# A nanobody against the strand surface of ribosomal protein uS17

A protein surface that mixes nonpolar and charged side chains poses an awkward chemical problem, because a binder must cover the former without stranding the latter away from water. The site considered here is such a surface, formed by strands and adjoining loops of small ribosomal subunit protein uS17 from the Patescibacteria group. The binder is a nanobody of 122 residues. All structures are models, and each verdict on binding is a prediction computed from the modeled interface.

Target sequence: MTTTNSSKRTDVRRSLIGTVTSNAMAKTIVVRVERMVQHPKYGKTYMVSKKYKAHDAEGKARLGDVVEIQETRPLSADKRWRYIKTITENK

Starting nanobody: QVQLVESGGGLVQAGASLRLSCAASGSISDSSGYLMGWYRQAPGKQRELVAAILIAPGITNYADSVKGRFTISRDRAKNMVYLQMNSLKPEDTAVYYCNFLAVRDGRREESWGQGTQVTVSS

Modelled complex:
């Protein structure tokens, strides 16, 4: 329980993959992320969806793109993610 | 680890159709993305995206060169992804690779199949 405690996974920045649903704001995209989760009580698999604001400093992401975003320190009150790269382009 | 097995390649004449299948096996619960798709590589060329699908919502993306001719689909219950290739052209000749990409526990997981040859003769 001293300083020899093993490192916690909370130090690893989390990534998400989702679809850009808005890029209307300067240097900011909204990414919809869907996950398949198993209900803890009933075992049934279902989808959950959540939107994330992400910083896109260079304006590379376009509406409909599938992108990777990564956890970062807060850049604003509700912007805690940053654009990493586009995986597939919406053309 | 997710493993991918492609099937459905072959030799066909221009204008014909083929359907590629990709079976995924392994555990992927509680992951984001869950993107599957097809890339292709012709001799002497770089591997390029053909089509991709986000498995959970069913959202698809296509390369411009295949739009209107190719259709990607999935069967979530069977962990299968399909590529229906219609109106094939000699330019579609390549090795086609199935790809899987997801994030689980904050880590990116990517897998590739061994590839299936598609040859379109004029």
């Amino acid at each position: 329980m001293t300083t020899t405690n093993s490192s916690k996974r909370t130090d690893v920045r989390r990534s998400l993959i989702g679809t850009v649903t808005s890029n209307a704001m300067a240097k900011t995209i909204v990414v919809r992320v869907e996950r398949m989760v198993q209900h803890p009580k009933y075992g049934k698999t279902y989808m959950v969806s959540k939107k994330y604001k992400a910083h896109d400093a260079e304006g590379k992401a376009r509406l409909g793109d599938v992108v990777e975003i990564q956890e970062t320190r807060p850049l604003s009150a509700d912007k805690r993610w940053r654009y990493i790269k586009t995986i597939t382009e919406n053309k | 680890q997710v493993q991918l097995v492609e099937s459905g390649g072959g030799l066909v004449q221009a204008g014909a159709s083929l359907r590629l299948s990709c079976a995924a096996s392994g555990s992927i619960s509680d992951s984001s993305g869950y993107l599957m798709g097809w890339y292709r590589q012709a001799p002497g060329k770089q591997r390029e995206l053909v089509a991709a699908i986000l498995i959970a919502p069913g959202i698809t993306n296509y390369a411009d060169s295949v739009k209107g001719r190719f259709t990607i689909s999935r069967d979530r219950a069977k962990n299968m992804v399909y590529l229906q290739m219609n109106s094939l052209k000699p330019e579609d000749t390549a090795v086609y690779y199935c790809n899987f990409l997801a994030v689980r526990d904050g880590r990116r997981e990517e897998s590739w199949g061994q590839g299936t040859q598609v040859t379109v003769s004029s």

Numbering runs sequentially along each chain and follows no antibody scheme. Every replacement is made in the binder, and each trial is compared with the reference, meaning the best design up to that point. CDR1, CDR2 and CDR3 are the binder's variable loops.

## The CDR1 and CDR2 side of the interface

Trial 1 makes Ser31Gly in CDR1, where the serine only grazes target Glu34, Arg35 and Met36. The variant is predicted to behave as a poorer binder. Gly31 forms a backbone hydrogen bond with target Met36, and binder Arg76 also meets that methionine. However, binder Asp30 loses its salt bridge to target Arg35, and binder Ala56 leaves target Met47. The flexibility of glycine may make the loop more costly to order.

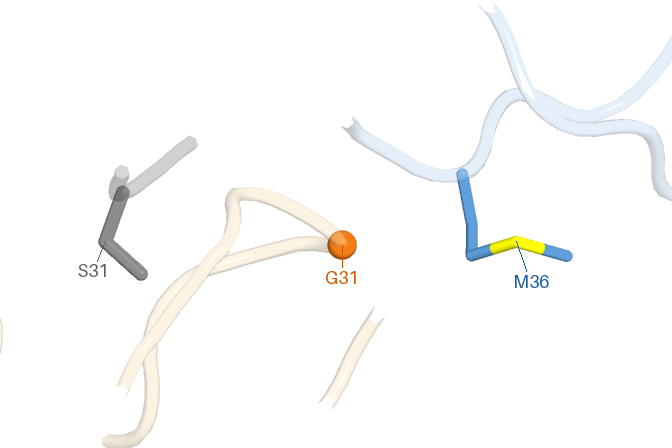
Ser31Gly near target Met36, with the old binder laid onto the new pose; in close-ups the old side chain is gray, the new one orange and target residues blue. The close-ups each come from a single predicted structure, whose polar contacts are dashed; the text counts only contacts that most of the models share.

Trial 2 makes Ile59Val in CDR2, shortening a side chain that lightly touches target Thr19. This pushes predicted binding downward. Val59 has no persistent target contact, and binder Leu35 loses its packing against target Ile87. The isoleucine may help seat the binder more than its faint contact suggests.

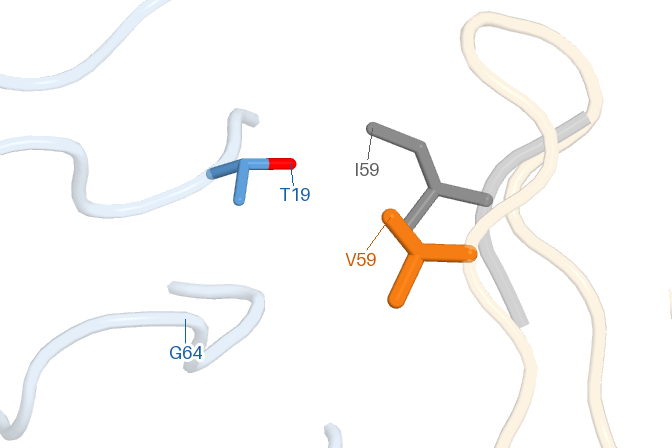
Ile59Val with target Thr19 and Gly64.

Trial 3 combines Gly33Tyr in CDR1 with Leu101Met in CDR3. The glycine lies just within reach of target Ile17 and Glu34, while the leucine rests against target Ile17 and Ile87. The computed call is that binding is sharply down. No reliable binding arrangement emerges. An aromatic ring may not fit where glycine sat, but the two replacements cannot be judged separately.

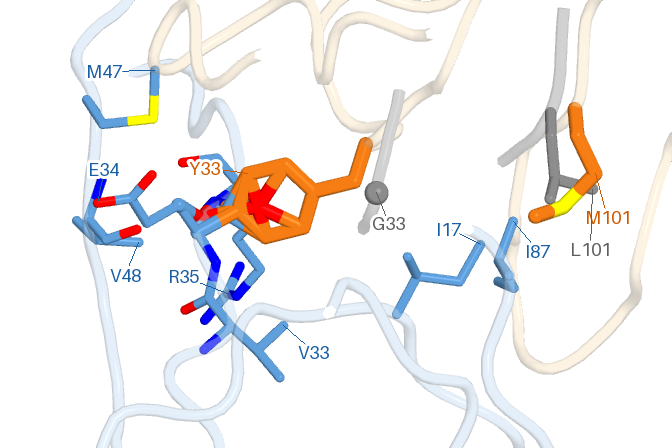
Gly33Tyr and Leu101Met with target residues including Ile17, Glu34 and Ile87.

Trial 4 pairs Ser29Asn in CDR1 with Leu54Phe in CDR2. The serine brushes target Met36, and the leucine packs against target Val66. Introduced into this binder, the pair is a large predicted setback. The model cannot place the binder with confidence. Crowding by the larger phenylalanine is plausible, although the asparagine may contribute.

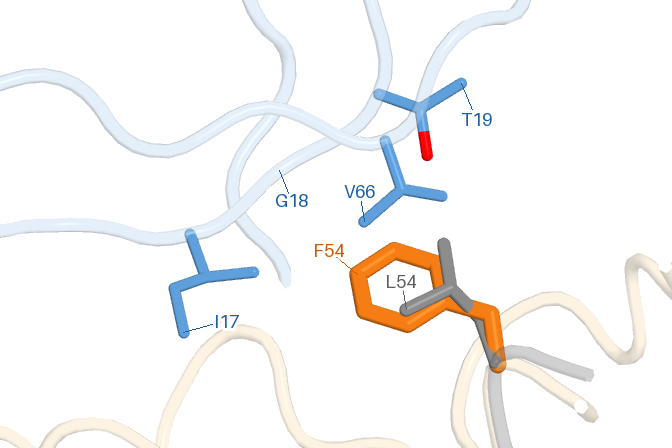
Leu54Phe with target Ile17, Gly18, Thr19 and Val66.

Trial 5 makes Ser31Leu, again replacing the serine that skims target Glu34, Arg35 and Met36. With leucine present, the binder's hold is expected to tighten, and this design becomes the reference. Leu31 itself makes only light contact with target Arg35 and Met36, but binder Gly33 gains a backbone hydrogen bond with target Glu34. Leucine may favor a loop shape that pairs with the target strand. The salt bridge from binder Asp30 disappears here too, so its loss alone is unlikely to explain trial 1.

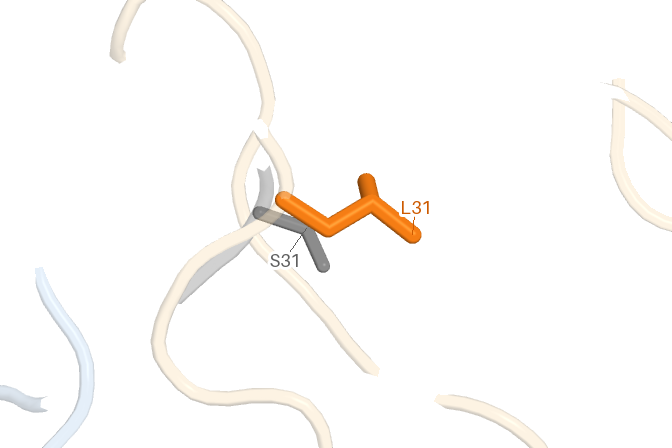
Ser31Leu, with no target residue close enough to be drawn.

Trial 6 makes Leu54Pro, removing the leucine that lies against target Val66. The replacement is annotated as strongly reducing predicted affinity. Pro54 keeps no steady contact. Binder Ile55 takes over target Met36 and Met47 from binder Ala56, and binder Pro57 leaves target Glu34. Proline probably reshapes CDR2 as well as giving up the leucine's reach.

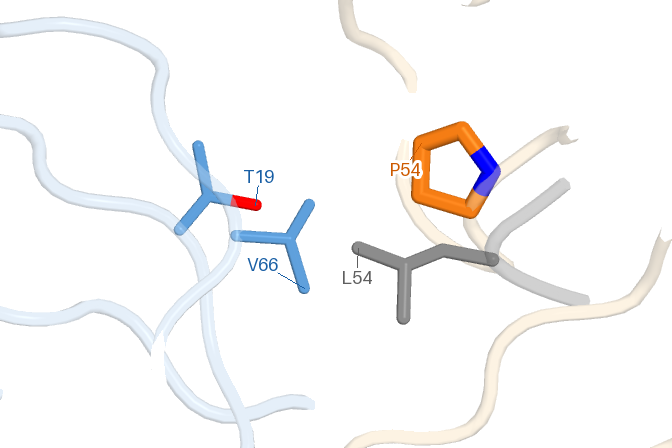
Leu54Pro with target Thr19 and Val66.

Trial 7 makes Ser32Thr in CDR1, where the serine leans on target Arg35. The variant is predicted to behave much like the reference, and it is not carried forward. Thr32 keeps the same contact, so the added methyl group appears to be tolerated without finding a useful partner.

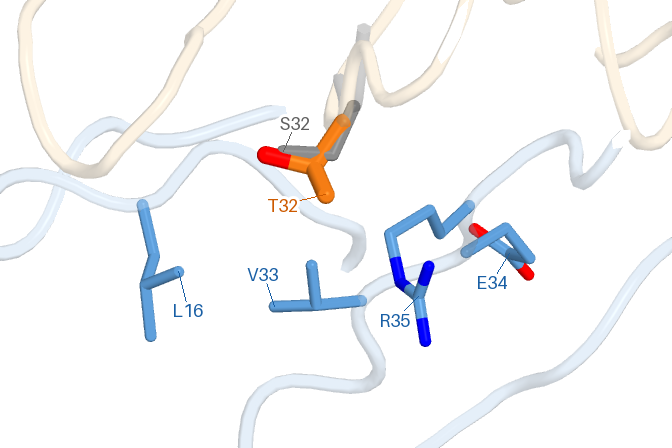
Ser32Thr with target Leu16, Val33, Glu34 and Arg35.

Trial 8 joins Asp30Glu in CDR1 to Pro57Lys in CDR2. The aspartate now only grazes target Arg35 and Met36, and the proline sits against target Glu34. Together the replacements push predicted binding far downward. Glu30 forms a salt bridge with target Arg35 and a backbone hydrogen bond with target Met36. Lys57 pairs with target Glu34 and touches target Met47, but also approaches the like charge of target Arg32. That repulsion, with the cost of shedding water from charged groups, may outweigh the new salt bridges.

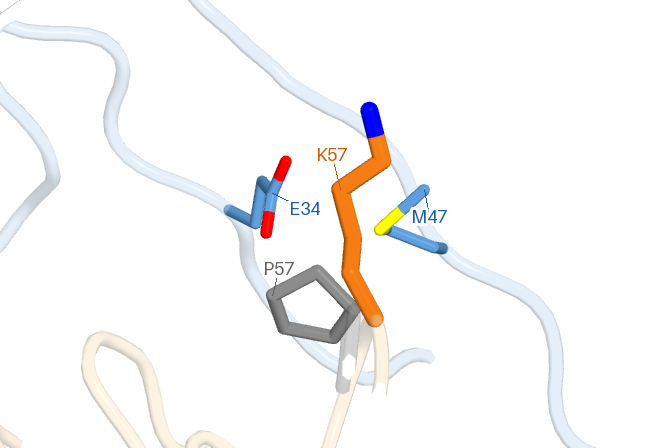
Pro57Lys with target Glu34 and Met47.

## CDR3 and the strands bearing target Ile17 and Glu34

Trial 9 makes Leu101Val and Arg108Asn, both in CDR3. The leucine covers target Ile17 and Ile87, and the arginine forms a salt bridge with target Glu68 while lying near target Lys85. The predicted call is a steep drop in binding. No dependable model of the complex results. Removing the charge that complements target Glu68 is a possible cause, but the shorter valine cannot be excluded.

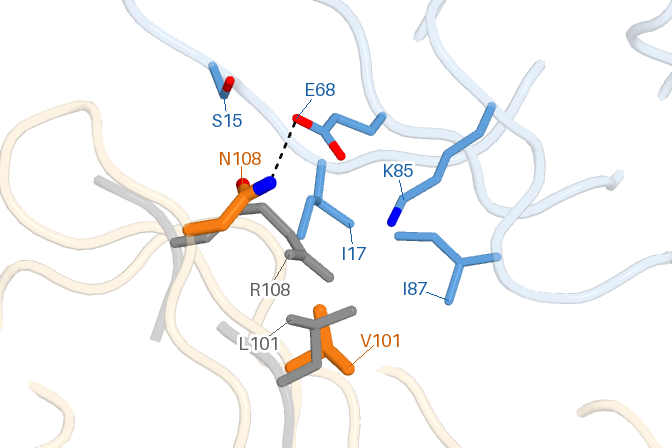
Leu101Val and Arg108Asn with target Ser15, Ile17, Glu68, Lys85 and Ile87.

Trial 10 combines Pro57Ser with Leu101Gln. The proline contacts target Glu34, and the leucine contacts target Ile17 and Ile87. Introduced together, they are a predicted improvement, and both enter the reference. Ser57 hydrogen-bonds to target Glu34 through its side chain and its backbone, neither of which can donate a hydrogen bond in proline. Binder Ala56 also gains contact with that glutamate, and binder Arg76 with target Met36. Gln101 only brushes the isoleucines. The contacts point toward the serine, which serves the glutamate without bringing a positive charge near target Arg32, but neither replacement is tested alone.

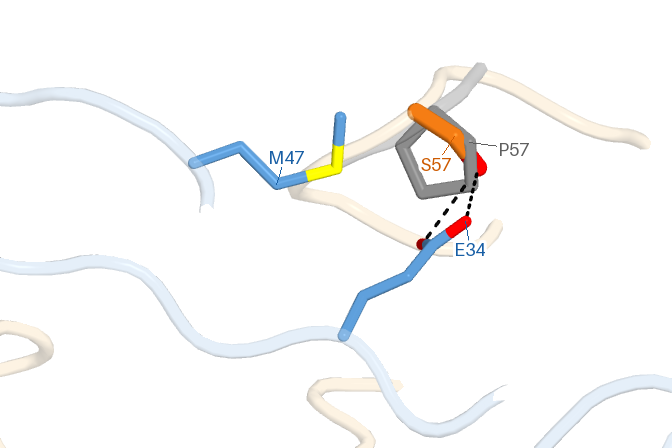
Pro57Ser with target Glu34 and Met47.

Trial 11 makes Leu31Val and Gly33Ala in CDR1. The leucine lightly touches target Arg35 and Met36, and the glycine backbone is hydrogen-bonded to target Glu34. With both replacements present, the hold is expected to loosen greatly. Val31 grazes only target Met36, while Ala33 keeps the backbone bond and adds packing against target Ile17. These contacts do not explain so large a decline, though strain from either side chain might.

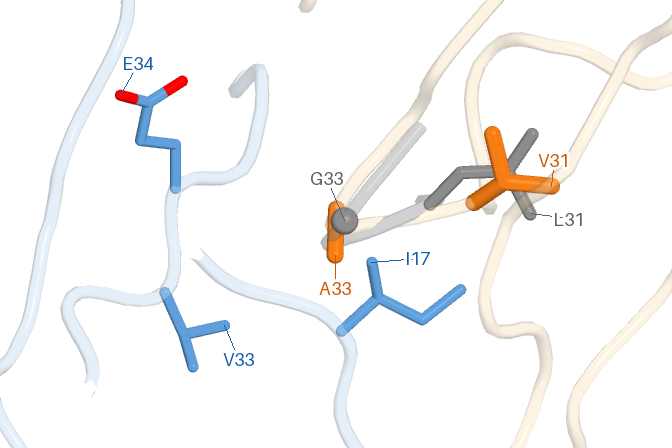
Leu31Val and Gly33Ala with target Ile17, Val33 and Glu34.

Trial 12 pairs Leu54Asn with Gly106Asp in CDR3. The leucine rests on target Val66, and the glycine makes a backbone hydrogen bond with target Ser15. The annotation for this pair is a large loss of predicted affinity. The binder adopts a different pose, in which Asn54 hydrogen-bonds to the backbone of target Glu34 and Asp106 has no lasting contact. Both original interactions are gone, and either loss could have prompted the shift.

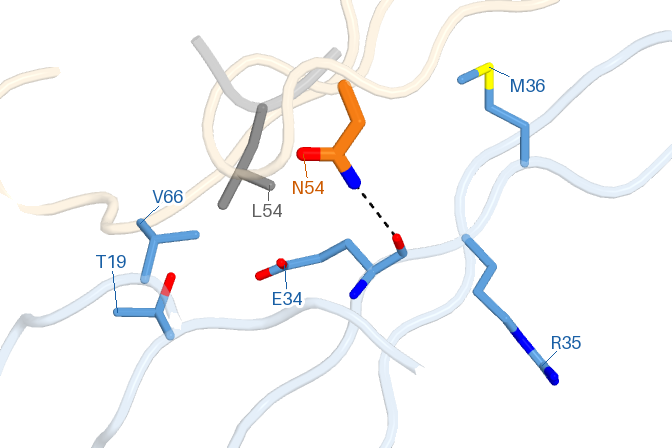
Leu54Asn with target Thr19, Glu34, Arg35, Met36 and Val66.

Trial 13 makes Val103Thr in CDR3, where the valine lies along target Ser15, Leu16 and Ile17. The variant is predicted to behave as an improved binder and becomes the reference. Thr103 touches the same residues, so the contacts offer no explanation. Threonine keeps the branched shape of valine, and its hydroxyl may be better suited to a partly polar setting.

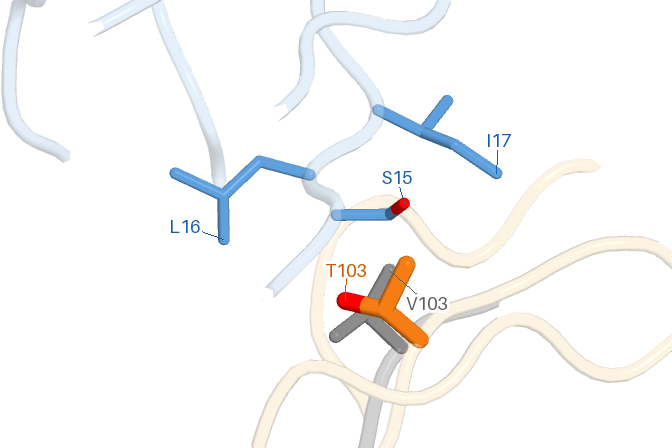
Val103Thr with target Ser15, Leu16 and Ile17.

Trial 14 makes Leu54Ile, exchanging the leucine against target Val66 for its isomer. This pushes predicted binding downward. Ile54 still packs against the valine, but it branches closer to the backbone and may fit less well. Together with the earlier variants here, this suggests that the position needs the shape of leucine as well as its nonpolar character.

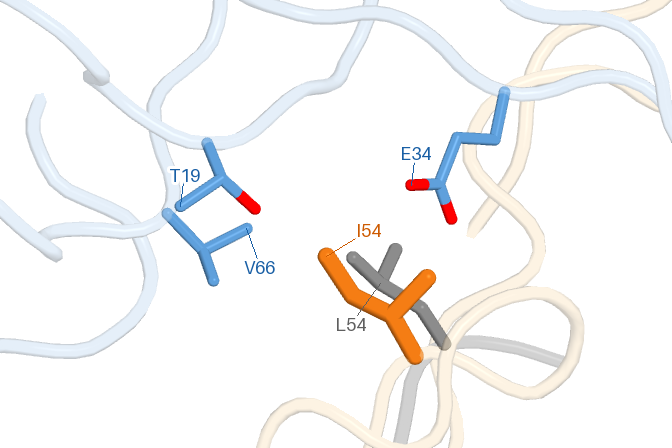
Leu54Ile with target Thr19, Glu34 and Val66.

Trial 15 makes Gly33Val alone, at the glycine whose backbone pairs with target Glu34. The computed call is that binding is far down. The new valine presses against target Ile17, Val33 and Glu34, but the backbone hydrogen bond is lost. A side chain here probably obstructs the close approach of the two chains, an inference that also fits the tyrosine and alanine variants.

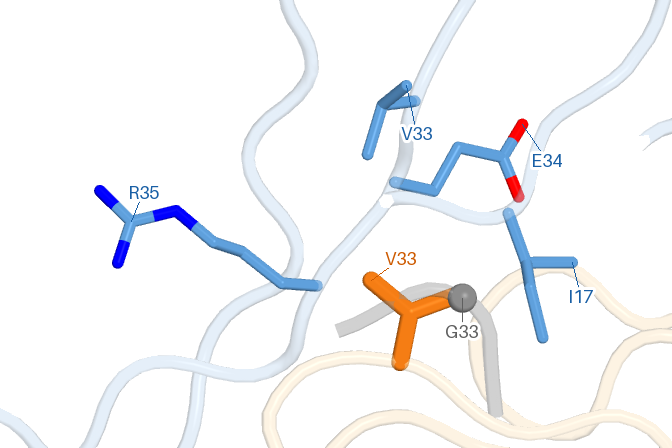
Binder Gly33Val with target Ile17, Val33, Glu34 and Arg35.

## The target's methionine patch and the tip of CDR3

Trial 16 combines Ala56Leu in CDR2 with Arg107Phe in CDR3. The alanine contacts target Glu34, Met36 and Met47, whereas the arginine just reaches target Val12. Introduced into this binder, the pair is a predicted improvement, and both replacements join the reference. Leu56 keeps the alanine's partners and extends to target Arg35, and Phe107 settles against target Val12. Binder Ser57 loses its backbone hydrogen bond to target Glu34. Fuller burial of nonpolar surface probably more than repays that loss, although each replacement's share is unknown.

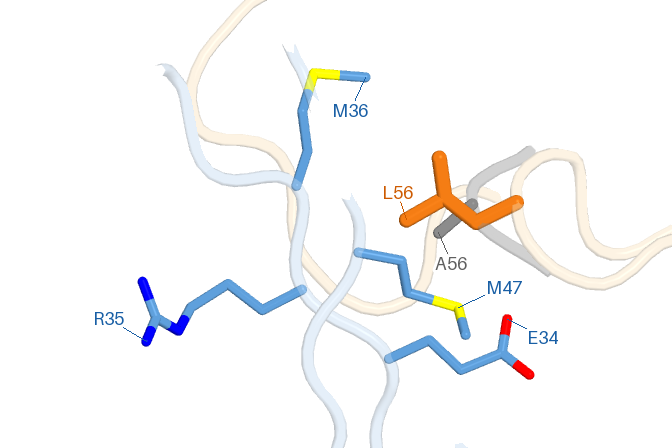
Ala56Leu with target Glu34, Arg35, Met36 and Met47.

Trial 17 makes Leu56Arg, replacing the leucine that spans target Glu34, Arg35, Met36 and Met47. Provided arginine is present, the hold is expected to loosen markedly. Arg56 retains contact only with the methionines and forms no salt bridge with target Glu34. An unpaired charge probably suits this nonpolar patch less well than either alanine or leucine.

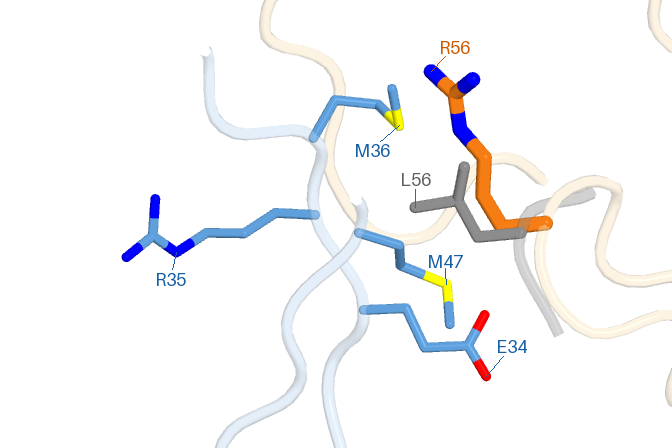
Leu56Arg with target Glu34, Arg35, Met36 and Met47.

Trial 18 makes Gly106Ala and Arg108Gln. The glycine backbone bonds to target Ser15, and the arginine lies against target Ser15 and Glu68, forming a salt bridge with the latter near target Lys85. The pair is annotated as strongly affinity-reducing in the model. The pose changes, leaving Ala106 without a steady partner and Gln108 grazing target Met47. As in trials 9 and 12, the result suggests that this part of CDR3 helps fix the binder's orientation, though neither position is varied alone.

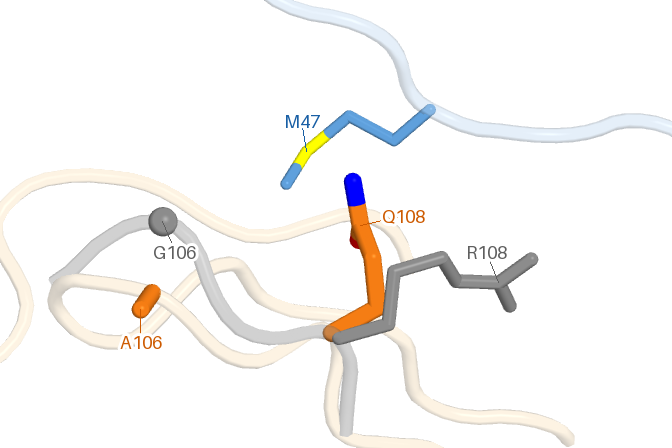
Gly106Ala and Arg108Gln with target Met47, the old binder laid onto the new pose.

Trial 19 pairs Thr103Val with Phe107Lys. The threonine lies along target Ser15, Leu16 and Ile17, and the phenylalanine covers target Val12. The variant is predicted to behave as a weaker binder. Val103 keeps the same partners, Lys107 makes no persistent contact, and binder Leu31 loses a backbone hydrogen bond with target Met36. Reversing the gain of trial 13 could account for the decline, and uncovering target Val12 may add to it.

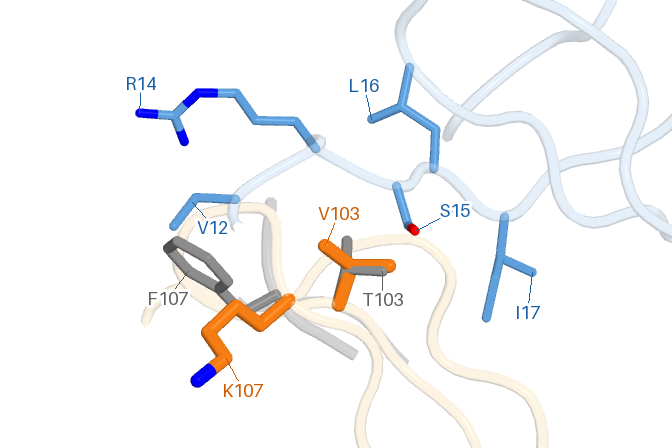
Thr103Val and Phe107Lys with target Val12, Arg14, Ser15, Leu16 and Ile17.

## The interface as a whole

The best design is the one from trial 16, carrying Ser31Leu, Ala56Leu, Pro57Ser, Leu101Gln, Val103Thr and Arg107Phe. Its predicted binding is far better than that of the starting nanobody, and its interface is modeled with confidence.

Final nanobody: QVQLVESGGGLVQAGASLRLSCAASGSISDLSGYLMGWYRQAPGKQRELVAAILILSGITNYADSVKGRFTISRDRAKNMVYLQMNSLKPEDTAVYYCNFQATRDGFREESWGQGTQVTVSS

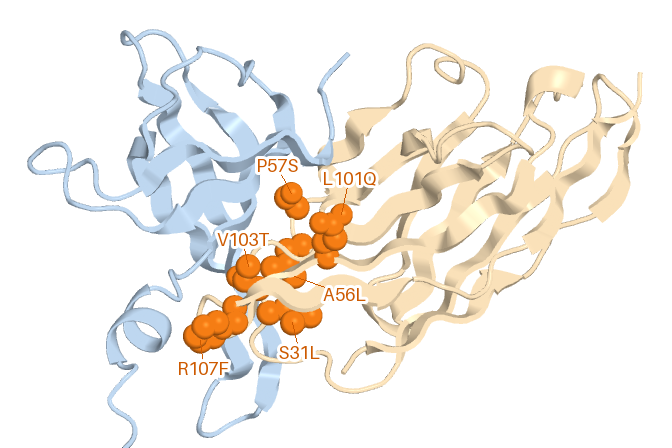
The whole final complex, with the target pale blue, the binder pale orange and the side chains that differ from the start shown as orange spheres.

The predictions favor a binder that meets this target backbone to backbone, with binder Leu31 bonded to target Met36, binder Gly33 to target Glu34 and binder Gly106 to target Ser15. They favor leucine at binder position 31 and no side chain at 33. Glycine also appears preferable at 106, on the evidence of paired replacements only.

Around these bonds, the models favor well-fitted nonpolar side chains: binder Leu54 against target Val66, binder Leu56 over target Met36 and Met47, binder Ile59 in preference to valine and, less certainly, binder Phe107 on target Val12. Among polar groups they favor binder Thr103 along target Ser15 to Ile17 and, again from paired replacements, a small neutral donor at binder position 57 for target Glu34 and binder Arg108 opposite target Glu68. Binder Leu35, Asn61 and Lys67 contact target Ile87, Thr88 and Lys91 respectively, but their importance is untested.

The predictions disfavor bulk at binder position 33, departures from leucine at 54, and positive charge over the target's methionines or near its Arg32. They also favor close fit over simply adding salt bridges, since the design that gains them at binder positions 30 and 57 is expected to bind far more weakly.